Substitutions in a minibinder for the ATP synthase epsilon chain

The target is the ATP synthase epsilon chain of Prochlorococcus marinus.

Target sequence: MSLTLRVLAPDQSVFDGTAEEVILPSTTGLIGILPGHISLVTALDIGVMRVRTNGAWNSIALMGGFAEVEADDVTVLVNGAELGDSIDATTAEAELEQAKAKVSQMEGQEPSTEKIKAQQTFNRARARVQATK

Starting binder sequence: MSEEIKELIKEAIEILKKAVELGASLELRKELFEAFEEHAKVLAKKGEMTEEEAEEYLEEVEEEVLQ

Predicted structure:
């Protein structure tokens, strides 16, 4: 038994195939989906989705969005997605270090648009690095 | 706007309607609407959808999902 999985960015399909298991970065926490899962719609965080196929795990960095699970059919609609294998780990690590430094510079500051943007940039960079591992 | 992108938008809207059908809380509905809004903005920035088309879809979805 398997799931059908589609991961869709606004203008392209990033993944379309079967999966044995999917782990989604829901706003409420990680959610594991196996065949037979009940119907579900959830919002997704900026994070890493994991997909098991043929006994092996692969990662996809997600830039937020939502997903539906119904009748073993998983549809993931996101604002951006990158297969982990397509991400240059060295570049992603450098970007994460830069984003981490900026967030650290703002530690203790009052909430602001700039602080929110810095945190989002850090979250995106962290997801991309995590997807390479 | 291409036919492929139109189909993706229709599918996204159906998923949001499914969330309402499944009894999604107002908080979840707002999160889903905001995710769809960002989705439409990305398409508009890429030129795949006009800003007028995006606004029309957002109004439709807001009415269906948030009331």

All structures and outcomes here are computed predictions, not measurements, and real binding may differ.

1. Q: Would the binder substitutions L22Y+L32D+H39Y+V42F likely compromise its hold on the target? A: Yes, probably; the mutant has no reliable pose, and the starting design stays. Binder L32 lies against target V41, A43 and F66, where aspartate would plausibly bury a charge. The new rings may also crowd target S39 and L40 (beside binder L22) and P10 (beside binder H39 and V42).

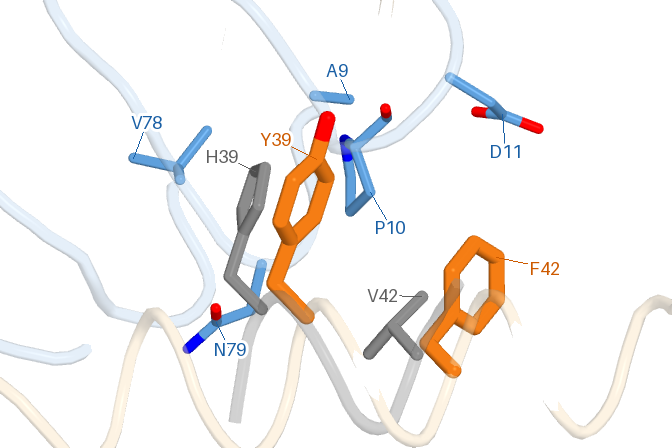
H39Y+V42F overlaid on the earlier pose near target P10 and N79, with old side chains gray, new ones orange and target residues blue. Each close-up shows one of several predicted models, with close polar atoms joined by dashes; the text goes by what most predictions agree on, which may be fewer bonds.

2. Q: Predict the outcome of I15L+L16V+L28I+L43F on complex formation. A: It is predicted to be disfavoured, with placement uncertain. In the binder's first helix, I15 meets target V41, F66, E68, T75 and L77, and L16 meets F66. In the second, L28 grazes target V41 to A43, and L43 meets P10. All stay hydrophobic, so shape may be the problem.

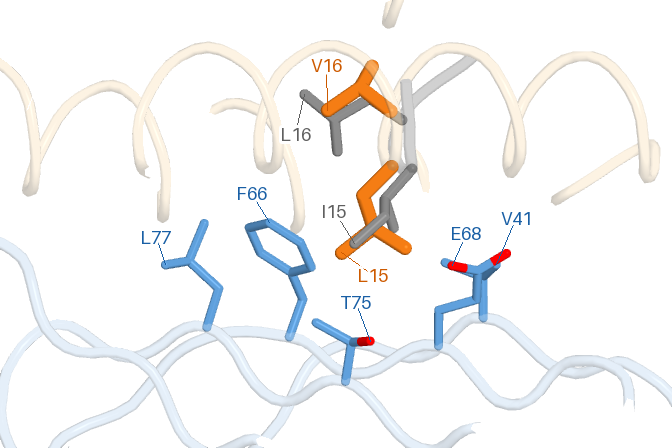
I15L+L16V beside target V41, F66 and L77.

3. Q: Is L16V+E31R+F36K harmful or helpful to the complex? A: Harmful, in the prediction, which settles on no pose. Binder E31 hydrogen-bonds to target T27, and arginine reverses its charge. Shortening binder L16 and charging F36, which brushes target F66, may leave that ring poorly covered.

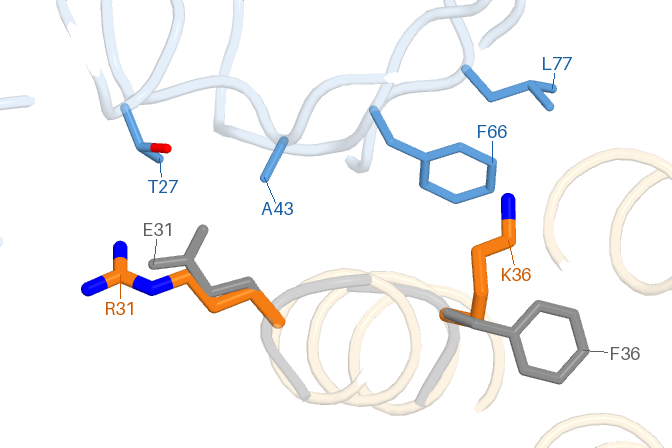
E31R+F36K overlaid on the earlier pose near target T27 and F66.

4. Q: Tell me if L8W+L22R+E31V+L32Y compromises binding. A: Yes, predicted binding is compromised, and the docking is unreliable. The binder leucines touch target L8, the S39 and L40 pair, and the patch around F66, respectively, where larger side chains may not fit. Valine also cannot keep the side-chain hydrogen bond to target T27.

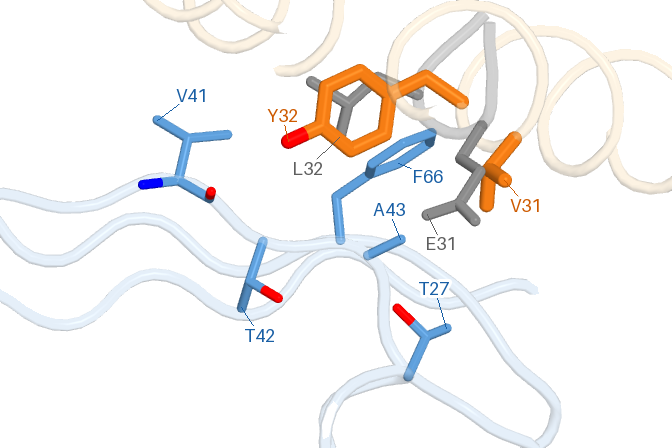
L32Y+E31V beside target T27, A43 and F66.

5. Q: In terms of binding, is L16Y+A19L+L22I+E38K an improvement or a regression over the best design so far? A: A predicted regression, without a trustworthy pose. Binder L16 and A19 sit against target F66 and V41, so enlarging them may push the helix away. The mutant also reshapes binder L22 and reverses the charge of E38 beside target N79, leaving the cause open.

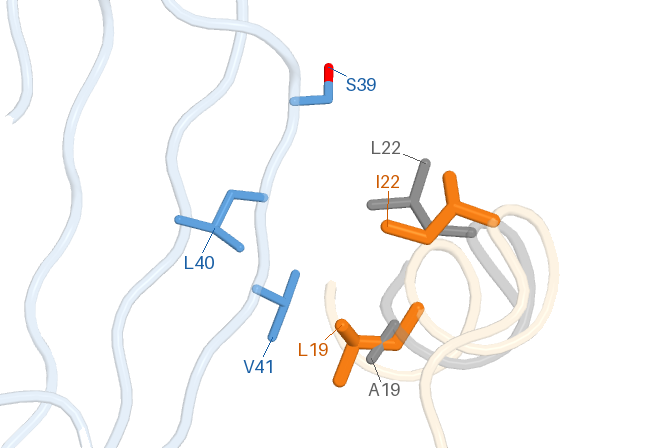
L22I+A19L overlaid on the earlier pose near target S39, L40 and V41.

6. Q: Would K46N likely compromise the binder's hold? A: Yes, likely so, and the model no longer places the binder with confidence. Binder K46 forms a salt bridge with D11 in a target loop. Asparagine is shorter and neutral, so this lone substitution suggests that the charge pair matters.

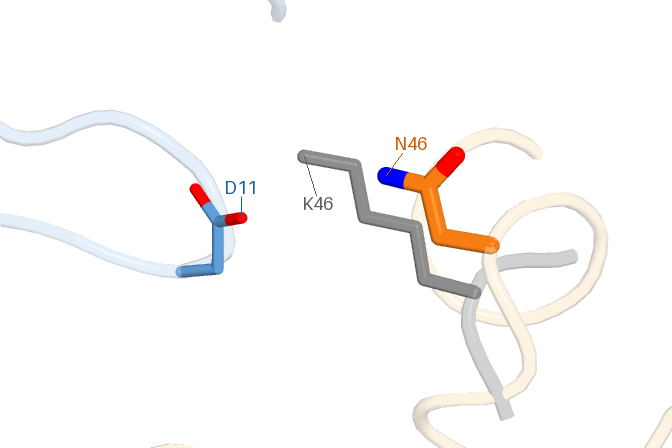
K46N beside target D11.

7. Q: Predict the effect of A12M+K18I+F36M on complex formation. A: It is predicted to be disfavoured, and no clear pose emerges. Isoleucine cannot make binder K18's salt bridge to target E70. Around target F66, methionine may overfill binder A12's space, while F36M replaces a ring that makes only light contact.

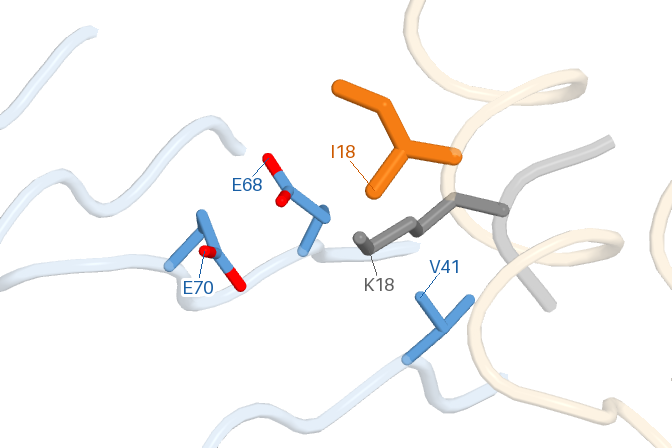
K18I beside target E68 and E70.

8. Q: Is K18R+A19K+L32Q+A35F harmful or helpful? A: It is expected to be harmful, with the pose unresolved. Arginine keeps the charge near target E70, but A19K and L32Q bring polar groups to hydrophobic target V41, a plausible cost. Binder A35 lies against target G65 and F66, where a rigid ring may fit badly.

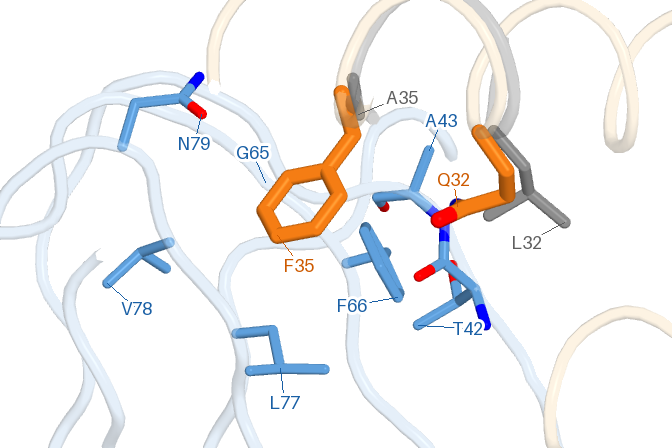
A35F+L32Q overlaid on the earlier pose near target A43, G65 and F66.

9. Q: Tell me if E31Y compromises binding. A: No, predicted binding is about the same, and the starting design is kept. The binder gives up its hydrogen bond to target T27, while tyrosine rests on target A43 and hydrogen-bonds to the L44 backbone. The exchange appears roughly even.

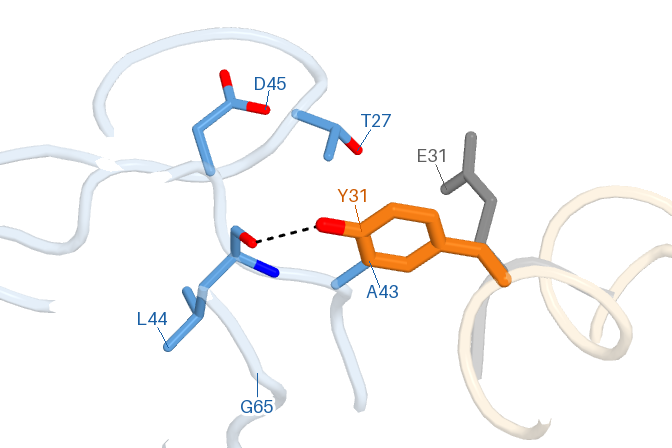
E31Y beside target T27, A43 and L44.

10. Q: Is A12V+K18H+L32V+F36D an improvement or a regression in binding? A: The model indicates a regression and gives no dependable placement. Binder positions 12, 32 and 36 all border target F66, so added bulk, shorter reach and a new charge could each disturb that patch. Histidine, mostly neutral, is also unlikely to keep the salt bridge to target E70.

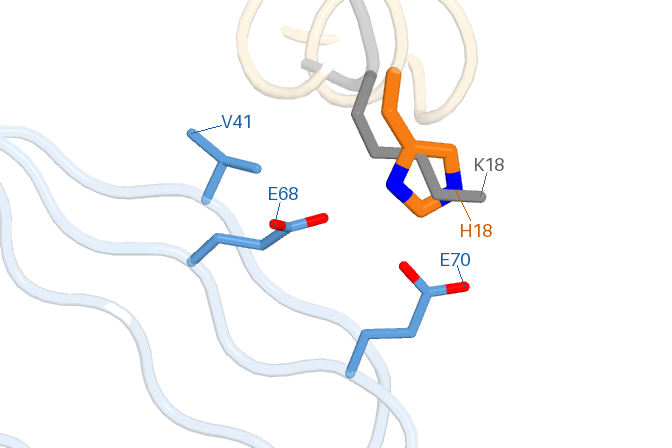
K18H overlaid on the earlier pose near target E68 and E70.

11. Q: Would L16E+E31V+A35G likely compromise the hold on the target? A: Yes, probably, and the binder's position becomes uncertain. Glutamate puts a charge where binder L16 covers target F66, and valine forfeits the bond to target T27. Glycine removes the methyl facing target G65 and F66 and may loosen the helix.

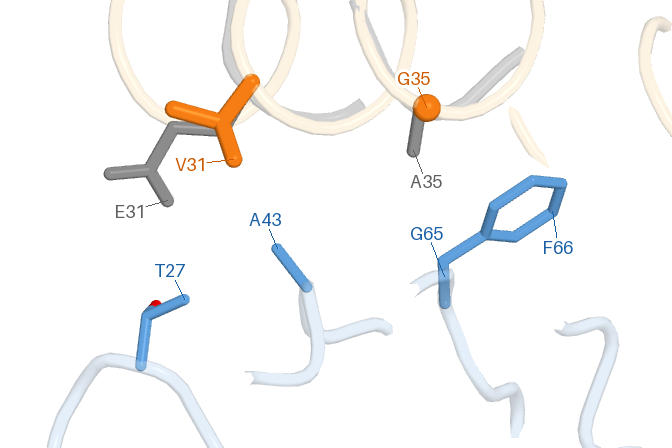
A35G+E31V overlaid on the earlier pose near target T27, G65 and F66.

12. Q: Predict the outcome of A35Q on complex formation. A: It is predicted to be strongly favoured, and this mutant becomes the best design so far. Alanine only touches target G65 and F66. Glutamine stays against G65 and hydrogen-bonds to its backbone and to target N79. Glycine leaves the backbone accessible, which probably suits a slender side chain with a polar tip.

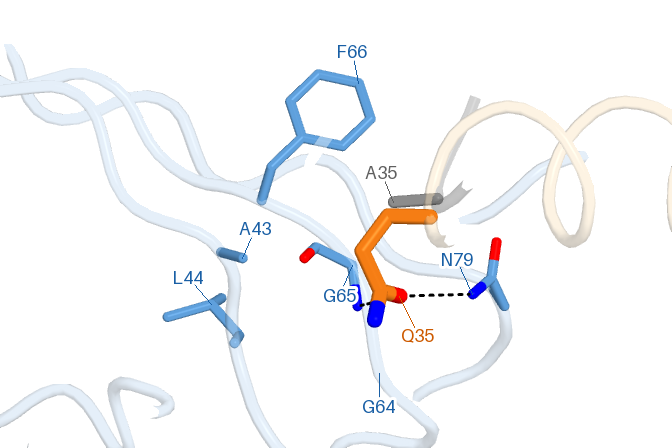
A35Q beside target G65, F66 and N79.

13. Q: Is I9V+K18R+H39F+L43M harmful or helpful to the complex? A: Helpful, as modelled, so all four are carried forward. Binder K18 touches target V41 and pairs with E70, whereas R18 lies along E68 and pairs with it instead. Binder F39 keeps the backbone hydrogen bond to target N79 and adds contact with P10, which M43 touches as L43 did. Binder position 9 has no lasting contact either way. The new salt bridge and the ring against proline may both help, but neither is tested alone.

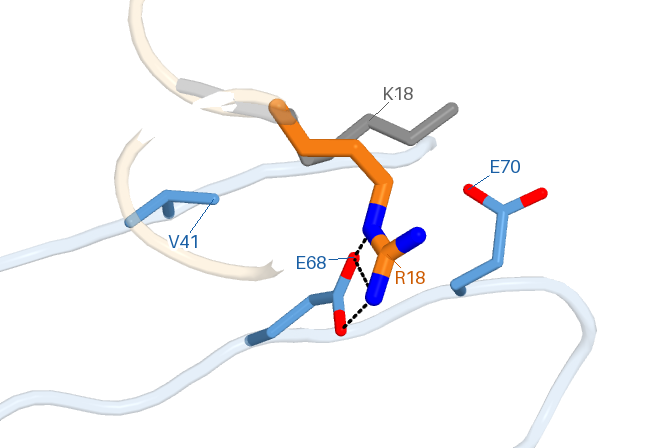
K18R beside target V41, E68 and E70.

14. Q: Tell me if L16K+E38L+K46P compromises binding. A: Yes, predicted binding is badly compromised, with no credible pose. Lysine brings a charge to target F66, and leucine replaces binder E38 beside polar target N79. Proline removes the salt bridge to target D11 and may distort the binder's second helix.

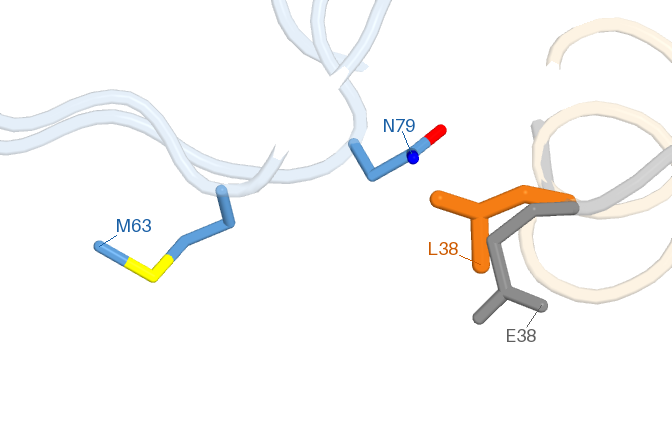
E38L overlaid on the earlier pose near target M63 and N79.

15. Q: Is I5Y+R18H+L28F+V42L an improvement or a regression in binding over the best design so far? A: A large predicted regression. Binder H18 touches target E70 but makes only a hydrogen bond to E68, replacing the salt bridge, and Y5 loses I5's faint contact with target P10. Binder F28 adds target V41 to its T42 contact, L42 adds N79 to P10, and E38 gains a hydrogen bond to N79. Meanwhile, binder L8 leaves target L77 and binder L32 leaves target F66. These losses apparently outweigh the gains.

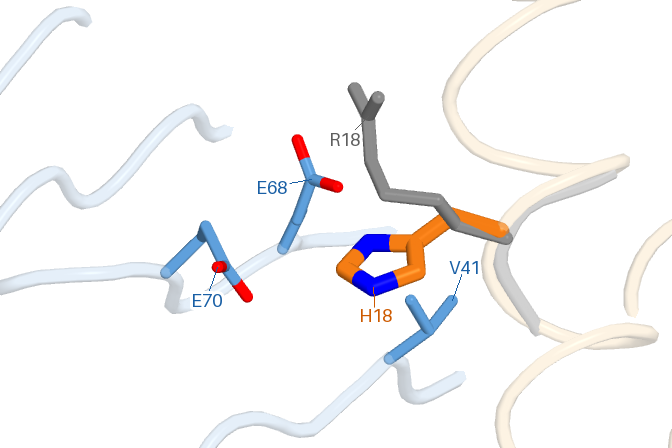
R18H beside target E68 and E70.

16. Q: Would L16R+E31F+F36M+V42N likely compromise the hold? A: Yes, probably severely, and the pose is in doubt. Arginine brings a charge to target F66, which binder F36 also brushes, and asparagine puts a polar group against target P10. At binder position 31, phenylalanine can hydrogen-bond like neither glutamate nor tyrosine. Any of these could contribute.

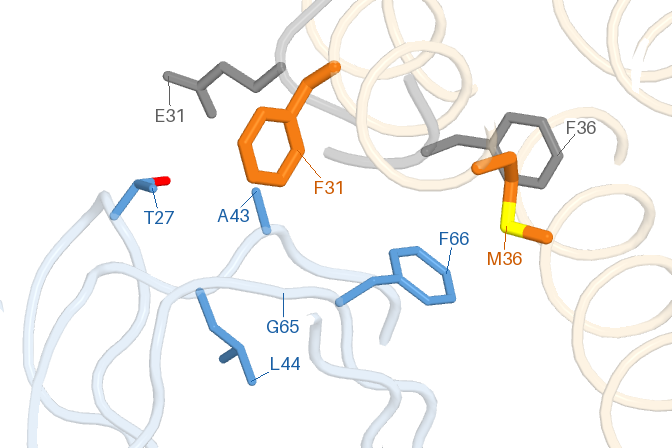
E31F+F36M beside target T27, A43 and F66.

17. Q: Predict the outcome of I5T+E11L+I15V on complex formation. A: It is predicted to be favoured, and all three are kept. Binder E11's salt bridge to target R6 gives way to leucine resting on the strand residues T75 and L77. The smaller binder V15 releases those residues while retaining target V41, F66 and E68, so the two substitutions may be complementary. Binder position 5 loses its slight contact with target P10, binder F39 gains target V78, and binder L8 loses target L77.

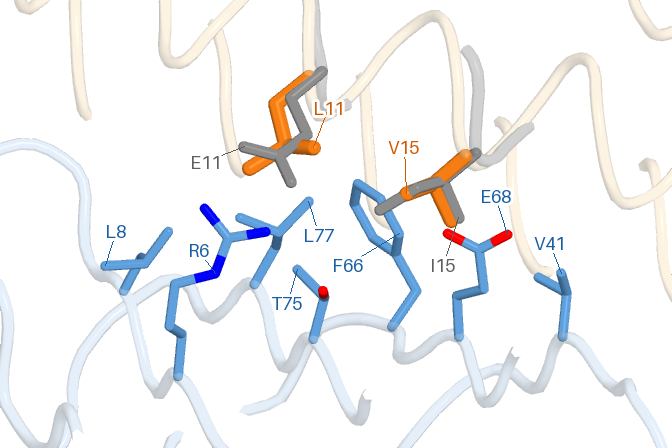
I15V+E11L beside target R6, F66, T75 and L77.

The best design overall combines A35Q, I9V+K18R+H39F+L43M and I5T+E11L+I15V. It is predicted to bind far better than the start, with a confidently modelled interface.

Final binder sequence: MSEETKELVKLAIEVLKRAVELGASLELRKELFEQFEEFAKVMAKKGEMTEEEAEEYLEEVEEEVLQ

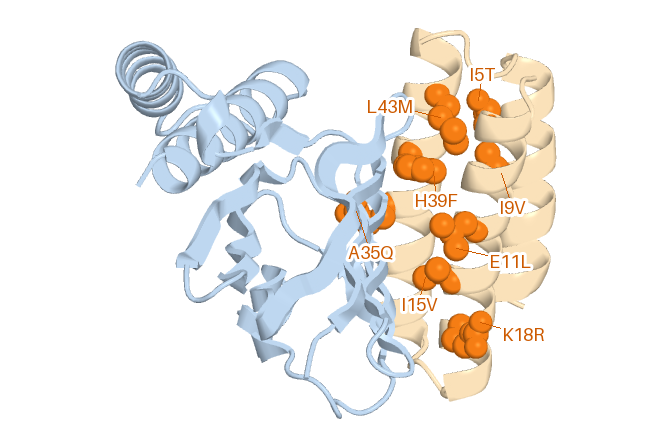
The final complex, with the target pale blue, the binder pale orange and side chains that differ from the start as orange spheres.

The predictions favour hydrophobic cover for the target's strands around V41, F66 and L77, supplied by binder L11, V15, L16 and L32 with small A12 and A19. Binder L22 covers target S39 and L40, while binder L8, F39, V42 and M43 surround target P10. The clearest single gain is glutamine at binder position 35, whose hydrogen bond to the target G65 backbone persists in the final design, although its bond to N79 does not. Positive side chains are favoured at binder 46, facing target D11, and at 18, facing target E68 or E70. Binder 31 accepts glutamate or tyrosine, and the salt bridge to target R6 appears dispensable.

The predictions argue against giving up K46, and against charged or polar replacements at binder 16 and 32 or extra bulk at 12 and 19. Only the K46 warning rests on a single substitution; the others are inferred from mutants with several.